The target is an AMP-dependent synthetase/ligase domain-containing protein from Acinetobacter, possibly a single domain of it.

Target sequence: MMTALFERISLQAHQYPQREAVVTAQATLSYAELQRRIELLSASFMQLNLRRLTLWGVNSIDWIVVDLAAQKAGMTVIPVPLFFTAAQVRHLLSDSRTELLCILDESFSAPEWLLNLAKDMSRDEISI

Starting minibinder sequence: MEKEFVRLRIGMDPGSDYKVLLVIEKEDAEEIIEEYKKTHEVALSPEEKEEAEERGSYFYIEIDSD

Backbone model:
Amino acid sequence: MMTALFERISLQAHQYPQREAVVTAQATLSYAELQRRIELLSASFMQLNLRRLTLWGVNSIDWIVVDLAAQKAGMTVIPVPLFFTAAQVRHLLSDSRTELLCILDESFSAPEWLLNLAKDMSRDEISI
Amino acid sequence: MEKEFVRLRIGMDPGSDYKVLLVIEKEDAEEIIEEYKKTHEVALSPEEKEEAEERGSYFYIEIDSD
């Protein structure tokens, strides 16, 4: 079953496909494009068949797309406070039993210890 | 009685200023916000949540008043 947010996005995309859904200083994303991105990524997440995703990254279009796509795929999203230390992130990942660590570092560089942790834990980080 | 609509802002602090303009019925908004917060805060201790709020550096979901 779709999440309540994705259901509302889908309705808007059907009725007003070109209306602005995400507006940043650099870019605008319509409801149709937002829906398409969420659907494509959600299909990929569903193939992984994982329950929990930890999300590290600053505010961005990619952040909201990953968040909504994972939820649509039935996953729980665990955002990481960006001031967390290596020890705090390690503890968070262990306690949450996260199987996928998603790192969005295009606009804000991830620290090397985080990238190394991702390689040791599980799957490759998702690049968007 | 006609339905009243609001817009939601969703995202992660810190970051660029931007808006997510998700139009939803006002009567659904508070339930959606509460559910979103509960599902995204499950891994943080109360102390960690309080620190994140004090630093202004965590996810947000709210009705856009602009």
């Amino acid at each position: 079953m779709m999440t309540a947010l994705f259901e509302r996005i889908s309705l808007q995309a059907h009725q007003y496909p070109q209306r602005e859904a995400v507006v940043t200083a650099q870019a605008t994303l319509s409801y149709a494009e937002l829906q398409r991105r969420i659907e494509l990524l959600s299909a990929s997440f569903m193939q992984l068949n994982l329950r929990r995703l930890t999300l590290w990254g600053v505010n961005s279009i990619d952040w909201i797309v990953v968040d909504l796509a994972a939820q649509k795929a039935g996953m729980t999203v665990i955002p990481v406070p960006l001031f967390f230390t290596a020890a705090q992130v390690r503890h968070l990942l262990s306690d949450s039993r996260t199987e996928l660590l998603c790192i969005l570092d295009e606009s804000f560089s991830a620290p090397e210890w985080l990238l190394n942790l991702a390689k040791d834990m599980s799957r490759d980080e998702i690049s968007i | 009685m006609e339905k009243e609509f609001v817009r939601l802002r969703i995202g992660m602090d810190p970051g660029s200023d931007y808006k997510v303009l998700l139009v939803i019925e006002k009567e659904d908004a508070e339930e959606i916000i509460e559910e979103y917060k509960k599902t995204h805060e499950v891994a943080l201790s109360p102390e960690e949540k309080e620190e994140a709020e004090e630093r202004g550096s965590y996810f947000y979901i709210e009705i856009d008043s602009d």

All structures and binding changes here come from a prediction model's assessment of each variant, and none is measured.

## Design 1

Q: What happens when the binder changes isoleucine 24 to arginine and valine 42 to methionine?

A: The design scores below the incumbent, the best design so far, which here is the starting sequence. Strand residue Ile24 rests against target Arg8, whereas Arg24 lies against target Gln12, perhaps repelled by the like charge. In a loop, Met42 reaches target Pro79, where valine has no lasting contact. Neither replacement is kept.

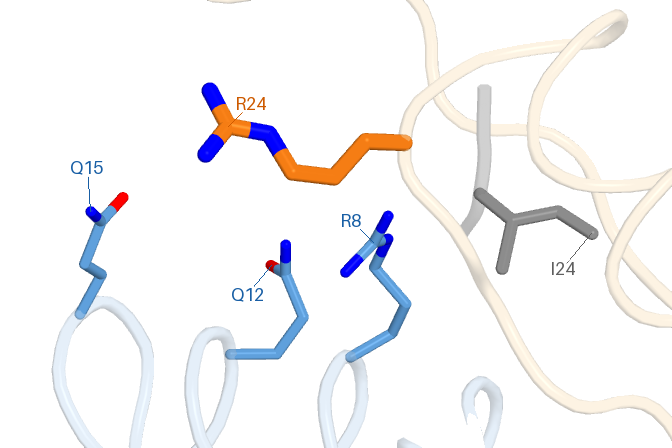
Isoleucine 24 to arginine, with the old side chain gray, the new one orange, and target Arg8, Gln12 and Gln15 blue. Throughout, dashed lines are the polar contacts of just the one model drawn; the text counts only contacts that most of the models share.

## Design 2

Q: How does the binder fare with methionine 12 to valine, aspartate 17 to asparagine, leucine 22 to tyrosine and leucine 44 to glutamine?

A: It scores far below the incumbent, and the model cannot place it reliably. In the incumbent, Met12 lies against target Trp63 and Leu44 against target Pro81, while Asp17 and Leu22 only graze the target. Shortening one nonpolar side chain and making another polar could weaken the fit, but there are no dependable new contacts to check.

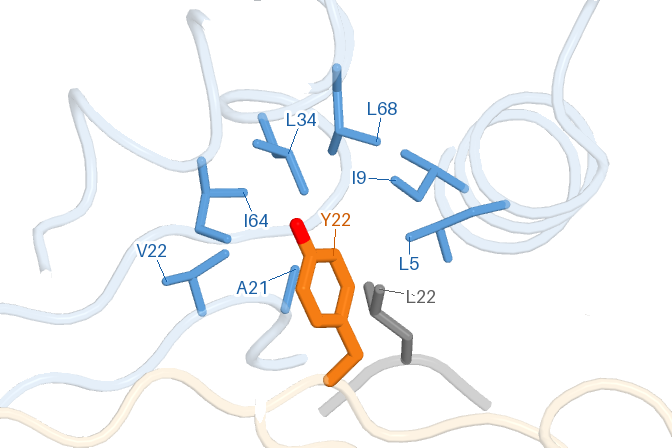
Leucine 22 to tyrosine, near target Leu5, Ile9, Leu34 and Ile64.

## Design 3

Q: What about tyrosine 18 to lysine, lysine 19 to valine, leucine 22 to arginine and phenylalanine 59 to arginine?

A: The calculation strongly disfavors them. Loop residue Tyr18 covers target Val22, Thr24, Asn59 and Ser60, but Lys18 hardly engages. Val19 takes over much of that patch, giving up Lys19's backbone pairing with target Val23. Arg22 gains a salt bridge to target Glu20, while Arg59 loses the contact that Phe59 makes with target Trp63. Trading two aromatic rings for charges may outweigh the gains.

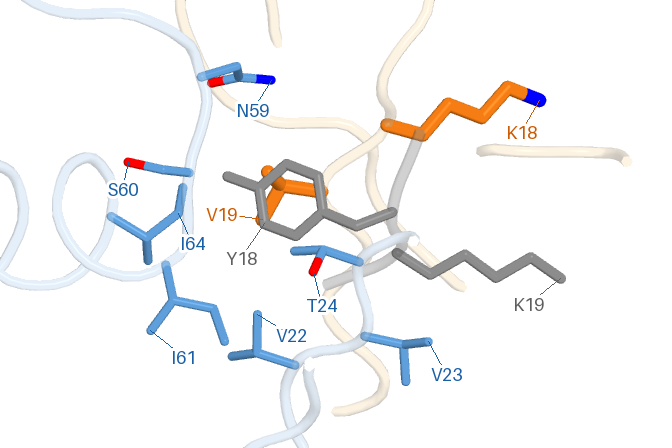
Lysine 19 to valine and tyrosine 18 to lysine, beside target Val22, Thr24, Asn59 and Ser60.

## Design 4

Q: Where do methionine 12 to glutamate and leucine 22 to tryptophan leave the binder?

A: It scores about level with the incumbent, which stays. Glu12 gives up methionine's contacts with target Asn59 and Trp63 and hydrogen-bonds to the backbone of target Leu82. On the neighboring strand, Trp22 reaches further than leucine, pressing on target Ile9 and Ile64 and hydrogen-bonding to target Tyr31. Gains and losses may cancel.

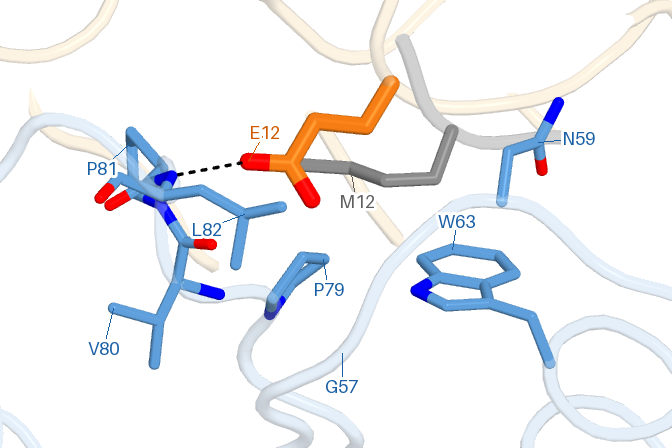
Methionine 12 to glutamate, among target Asn59, Trp63 and Leu82.

## Design 5

Q: What follows from glycine 11 to serine, leucine 22 to alanine, isoleucine 32 to methionine and tyrosine 58 to glutamate?

A: The set is predicted to destabilize the complex greatly, and no trustworthy arrangement emerges. The incumbent's helical Ile32 sits against target Ala4 and Leu5, and its Tyr58 against target Pro81, while Gly11 and Leu22 make glancing contact. Glutamate is a poor chemical match for a proline ring, but no single replacement can be blamed.

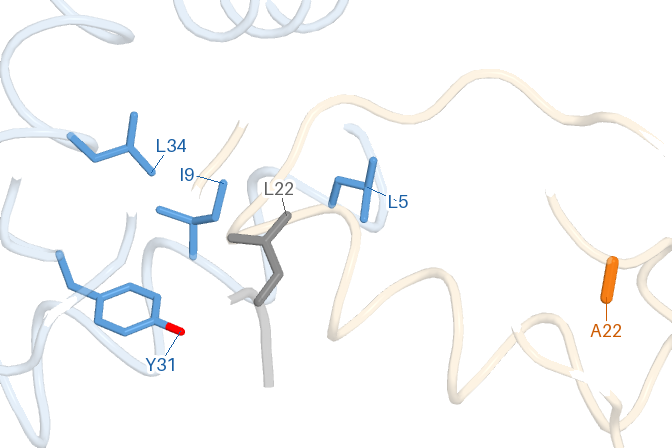
Leucine 22 to alanine, with the variant laid onto the earlier design's pose near target Leu5, Ile9, Tyr31 and Leu34.

## Design 6

Q: How does the model judge isoleucine 24 to aspartate with phenylalanine 59 to isoleucine?

A: This design scores far below the incumbent. Asp24 turns isoleucine's contact with target Arg8 into a salt bridge, and Ile59 touches target Trp63 and Pro79 just as phenylalanine does, so the contacts do not explain the drop. Both designs that put a charge at binder position 24 fall behind, though each carries a second replacement.

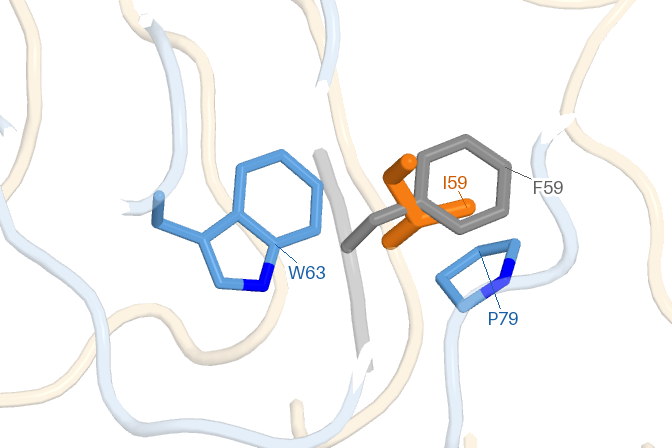
Phenylalanine 59 to isoleucine, against target Trp63 and Pro79.

## Design 7

Q: What comes of phenylalanine 5 to methionine and leucine 21 to phenylalanine?

A: The pair is predicted to stabilize the complex greatly, and this design becomes the incumbent. Leu21 pairs its backbone with target Ala21, whereas Phe21 pairs with target Val23 and also packs against it. This suggests that the binder's strand slides two residues along the target's.

Met5 brushes target Arg19 and Tyr31, where Phe5 has no stable contact. Elsewhere, binder Arg7 gains a salt bridge to target Glu20, Ile10 meets target Trp63, and Met12 meets target Pro79. The benefit may come from this broader reseating, and the two replacements share the credit.

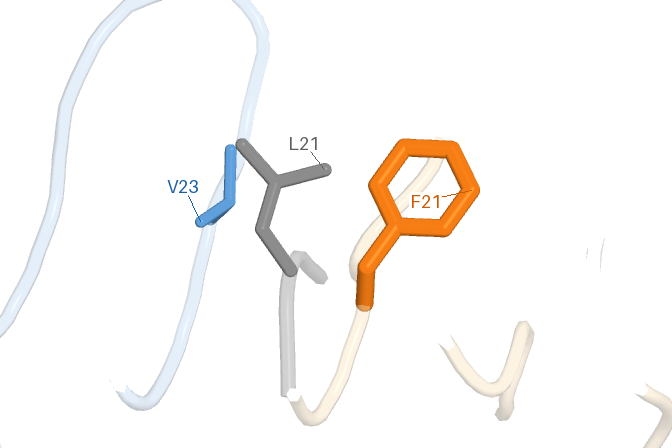
Leucine 21 to phenylalanine beside target Val23, with the old binder laid onto the new pose.

## Design 8

Q: What is the effect of phenylalanine 21 to isoleucine and tyrosine 36 to leucine?

A: The calculation disfavors them, and both are dropped. Ile21 keeps the pairing and packing with target Val23. On the binder's first helix, Tyr36 hydrogen-bonds to target Asp67 and Gln71, but Leu36 has no hydroxyl and only leans on target Met2 and Leu5. Those missing bonds are a plausible cost, although binder Arg7 also loses its salt bridge.

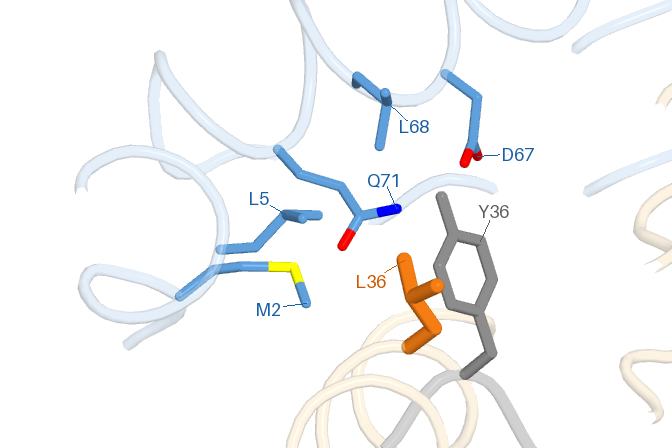
Tyrosine 36 to leucine, with target Met2, Leu5, Asp67 and Gln71.

## Design 9

Q: How do threonine 39 to alanine, alanine 43 to glutamine, leucine 44 to tyrosine and glutamate 48 to leucine work out?

A: The design scores above the incumbent and takes its place, carrying all four forward. On the binder's second helix, Glu48 only skims target Phe84 and Gln88, while Leu48 nestles against both and against target His91 and Leu92. In the preceding loop, Tyr44 exchanges leucine's contact with target Phe84 for target Ile78 and Leu92.

Gln43 reaches target Thr76 and Ile78, where alanine has no regular partner, and Ala39 settles closer to target Met2. Better burial of this largely nonpolar surface probably helps, though no replacement is tested alone.

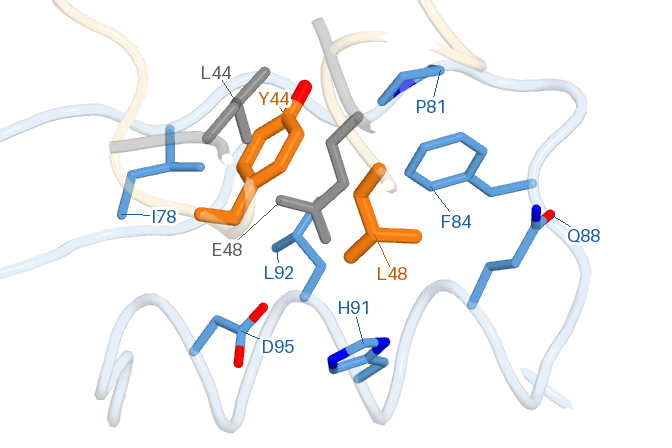
Glutamate 48 to leucine and leucine 44 to tyrosine near target Ile78, Phe84, Gln88 and Leu92, with the old binder laid onto the new pose.

## Design 10

Q: What results from aspartate 28 to alanine and glutamate 51 to leucine?

A: The design scores about even with the incumbent and is not adopted. Ala28 still touches target Arg8 but cannot form aspartate's salt bridge. Leu51, on the second helix, trades a hydrogen bond to target Gln88 for packing against target Phe83 and Phe84. Either both polar links matter little, or the new packing compensates.

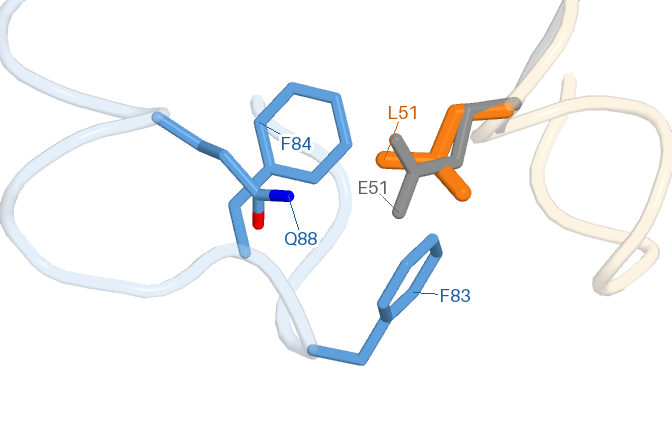
Glutamate 51 to leucine, near target Phe83, Phe84 and Gln88.

## Design 11

Q: And if glutamate 51 to leucine comes with isoleucine 61 to valine?

A: The calculation has no clear preference, so the incumbent stays. Leu51 again gives up the hydrogen bond, this time lying against target Phe84 and Gln88. Strand position 61 has no persistent target contact with either side chain. This is a cleaner look at position 51, and it suggests that leucine and glutamate serve about equally.

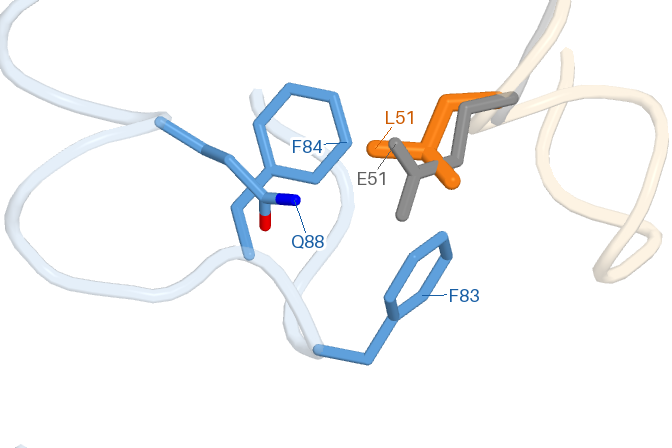
Glutamate 51 to leucine in this design, beside target Phe83, Phe84 and Gln88.

## Design 12

Q: What do glutamate 25 to aspartate and arginine 55 to asparagine do?

A: They leave the predicted stability about unchanged and are not kept. Strand residue Glu25 hydrogen-bonds to target Gln12, which the shorter Asp25 scarcely reaches. Helical Asn55 rests on target Phe83 as arginine does, while binder Gln43 picks up a hydrogen bond to target Arg52. Neither original side chain appears essential.

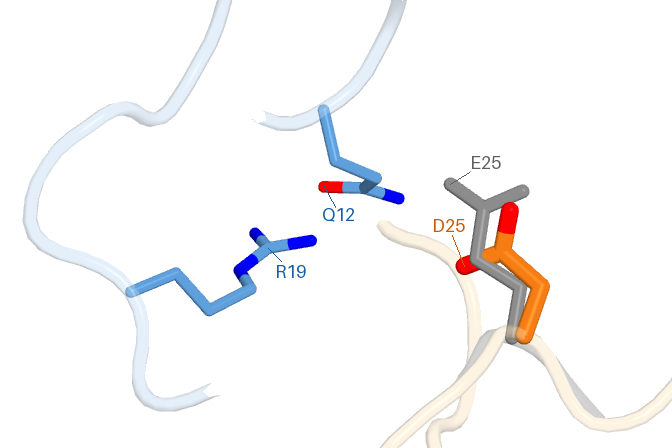
Glutamate 25 to aspartate, with target Gln12 and Arg19.

## Design 13

Q: How does isoleucine 10 to valine fare alongside arginine 55 to leucine?

A: The pair scores on a par with the incumbent, which remains. Strand residue Ile10 is only loosely in touch with target Asn59, Trp63 and Ile64, while Val10 sits against that isoleucine. Leu55 lies on target Phe84 instead of Phe83, and binder Gln43 loses its packing. The contacts shift with no evident net benefit.

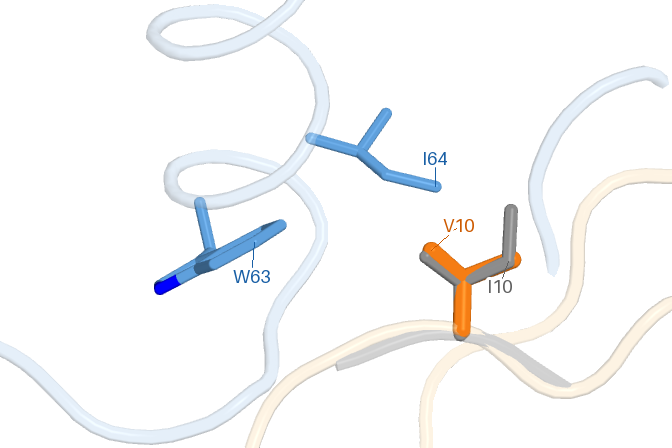
Isoleucine 10 to valine, near target Trp63 and Ile64.

## Design 14

Q: What about valine 23 to isoleucine, glutamate 51 to methionine, serine 57 to asparagine and phenylalanine 59 to leucine?

A: The set is neither favored nor disfavored, and the incumbent holds. Ile23 keeps valine's backbone bonds to target Ala21 and Tyr31 and adds contact with target Val23. Met51 swaps the bond to target Gln88 for target Phe83 and Phe84. Asn57 still touches target Pro81 and Phe83, and Leu59 still meets target Trp63. Keeping most partners may explain the tie, despite the loss of binder Arg7's salt bridge.

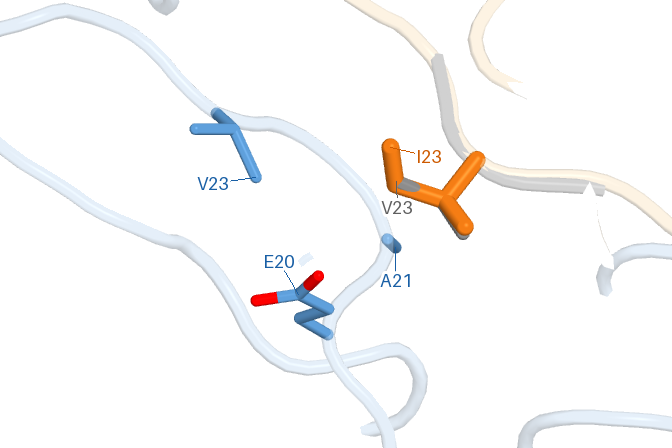
Valine 23 to isoleucine, alongside target Glu20, Ala21 and Val23.

## Design 15

Q: Where do glycine 11 to leucine, tyrosine 18 to arginine, leucine 22 to isoleucine and glutamate 31 to methionine lead?

A: The design scores far below the incumbent. Arg18 keeps tyrosine's backbone bond to target Asn59 and its contact with target Val58, but no longer packs against the asparagine. Met31 loosens glutamate's contact with target Ala4, Ile22 adds one with target Ile64, and Leu11, like glycine, stays marginal. These modest shifts do not account for so large a fall. Leucine may strain a strand site suited to glycine, but that is conjecture.

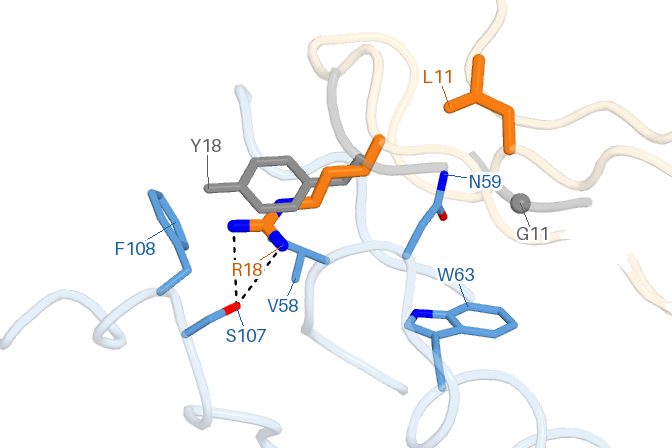
Tyrosine 18 to arginine and glycine 11 to leucine, near target Val58, Asn59 and Trp63.

## Design 16

Q: What happens with tyrosine 18 to aspartate, valine 20 to alanine, serine 45 to asparagine and alanine 52 to valine?

A: They are predicted to destabilize the complex. Strand residue Val20 fits among target Thr24, Asn59, Ser60 and Ile64, of which Ala20 reaches only the serine. Asp18 stops packing against target Asn59, and Asn45 loses serine's hydrogen bonds to target Asp95. Val52 leaves target Pro81 and Phe84, perhaps being too bulky for alanine's place. Any of these losses could contribute.

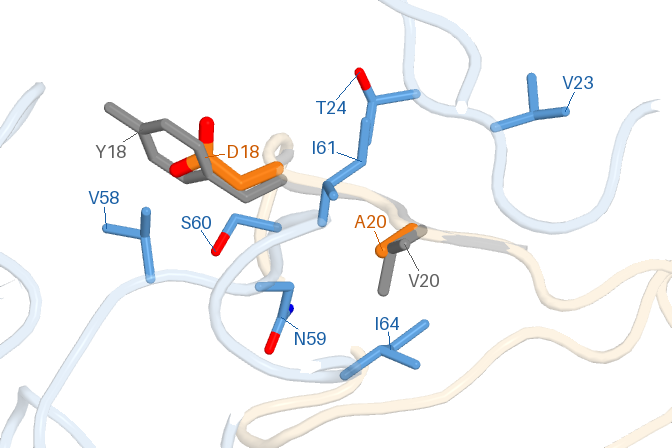
Valine 20 to alanine and tyrosine 18 to aspartate, with target Thr24, Val58, Asn59, Ser60 and Ile64.

## The best design

Design 9 is the best overall and scores far above the start, with a confidently predicted interface. It carries Met5 and Phe21 from design 7, plus Ala39, Gln43, Tyr44 and Leu48.

Final sequence: MEKEMVRLRIGMDPGSDYKVFLVIEKEDAEEIIEEYKKAHEVQYSPELKEEAEERGSYFYIEIDSD

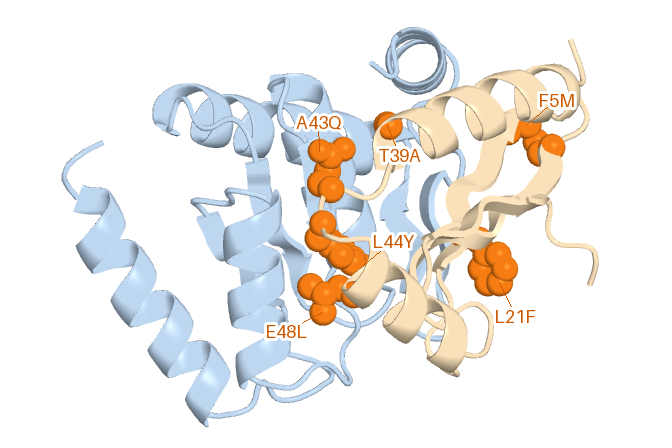
The whole final complex, with the target pale blue, the binder pale orange and the side chains that differ from the start as orange spheres.

## What this target wants

The predictions favor a binder strand that pairs with target Ala21 and Val23 through binder Val23 and Phe21, with Val20 filling the adjacent patch. They also favor nonpolar cover over target Ile78, Phe84 and Leu92, supplied by binder Tyr44 and Leu48, with a small Ala52 nearby. The preferred design offers hydrogen-bond donors to the target's aspartates: Tyr36 and His40 to Asp67, and Ser45 to Asp95.

Binder positions 25, 28, 51 and 55 appear tolerant, and extra nonpolar contact at 51 or 55 brings no predicted gain. The calculation disfavors designs that put a charge at binder position 18 or 24, replace Gly11, shrink Val20 or remove the hydroxyl of Tyr36. Each of those replacements comes with others, so these cautions are inferences.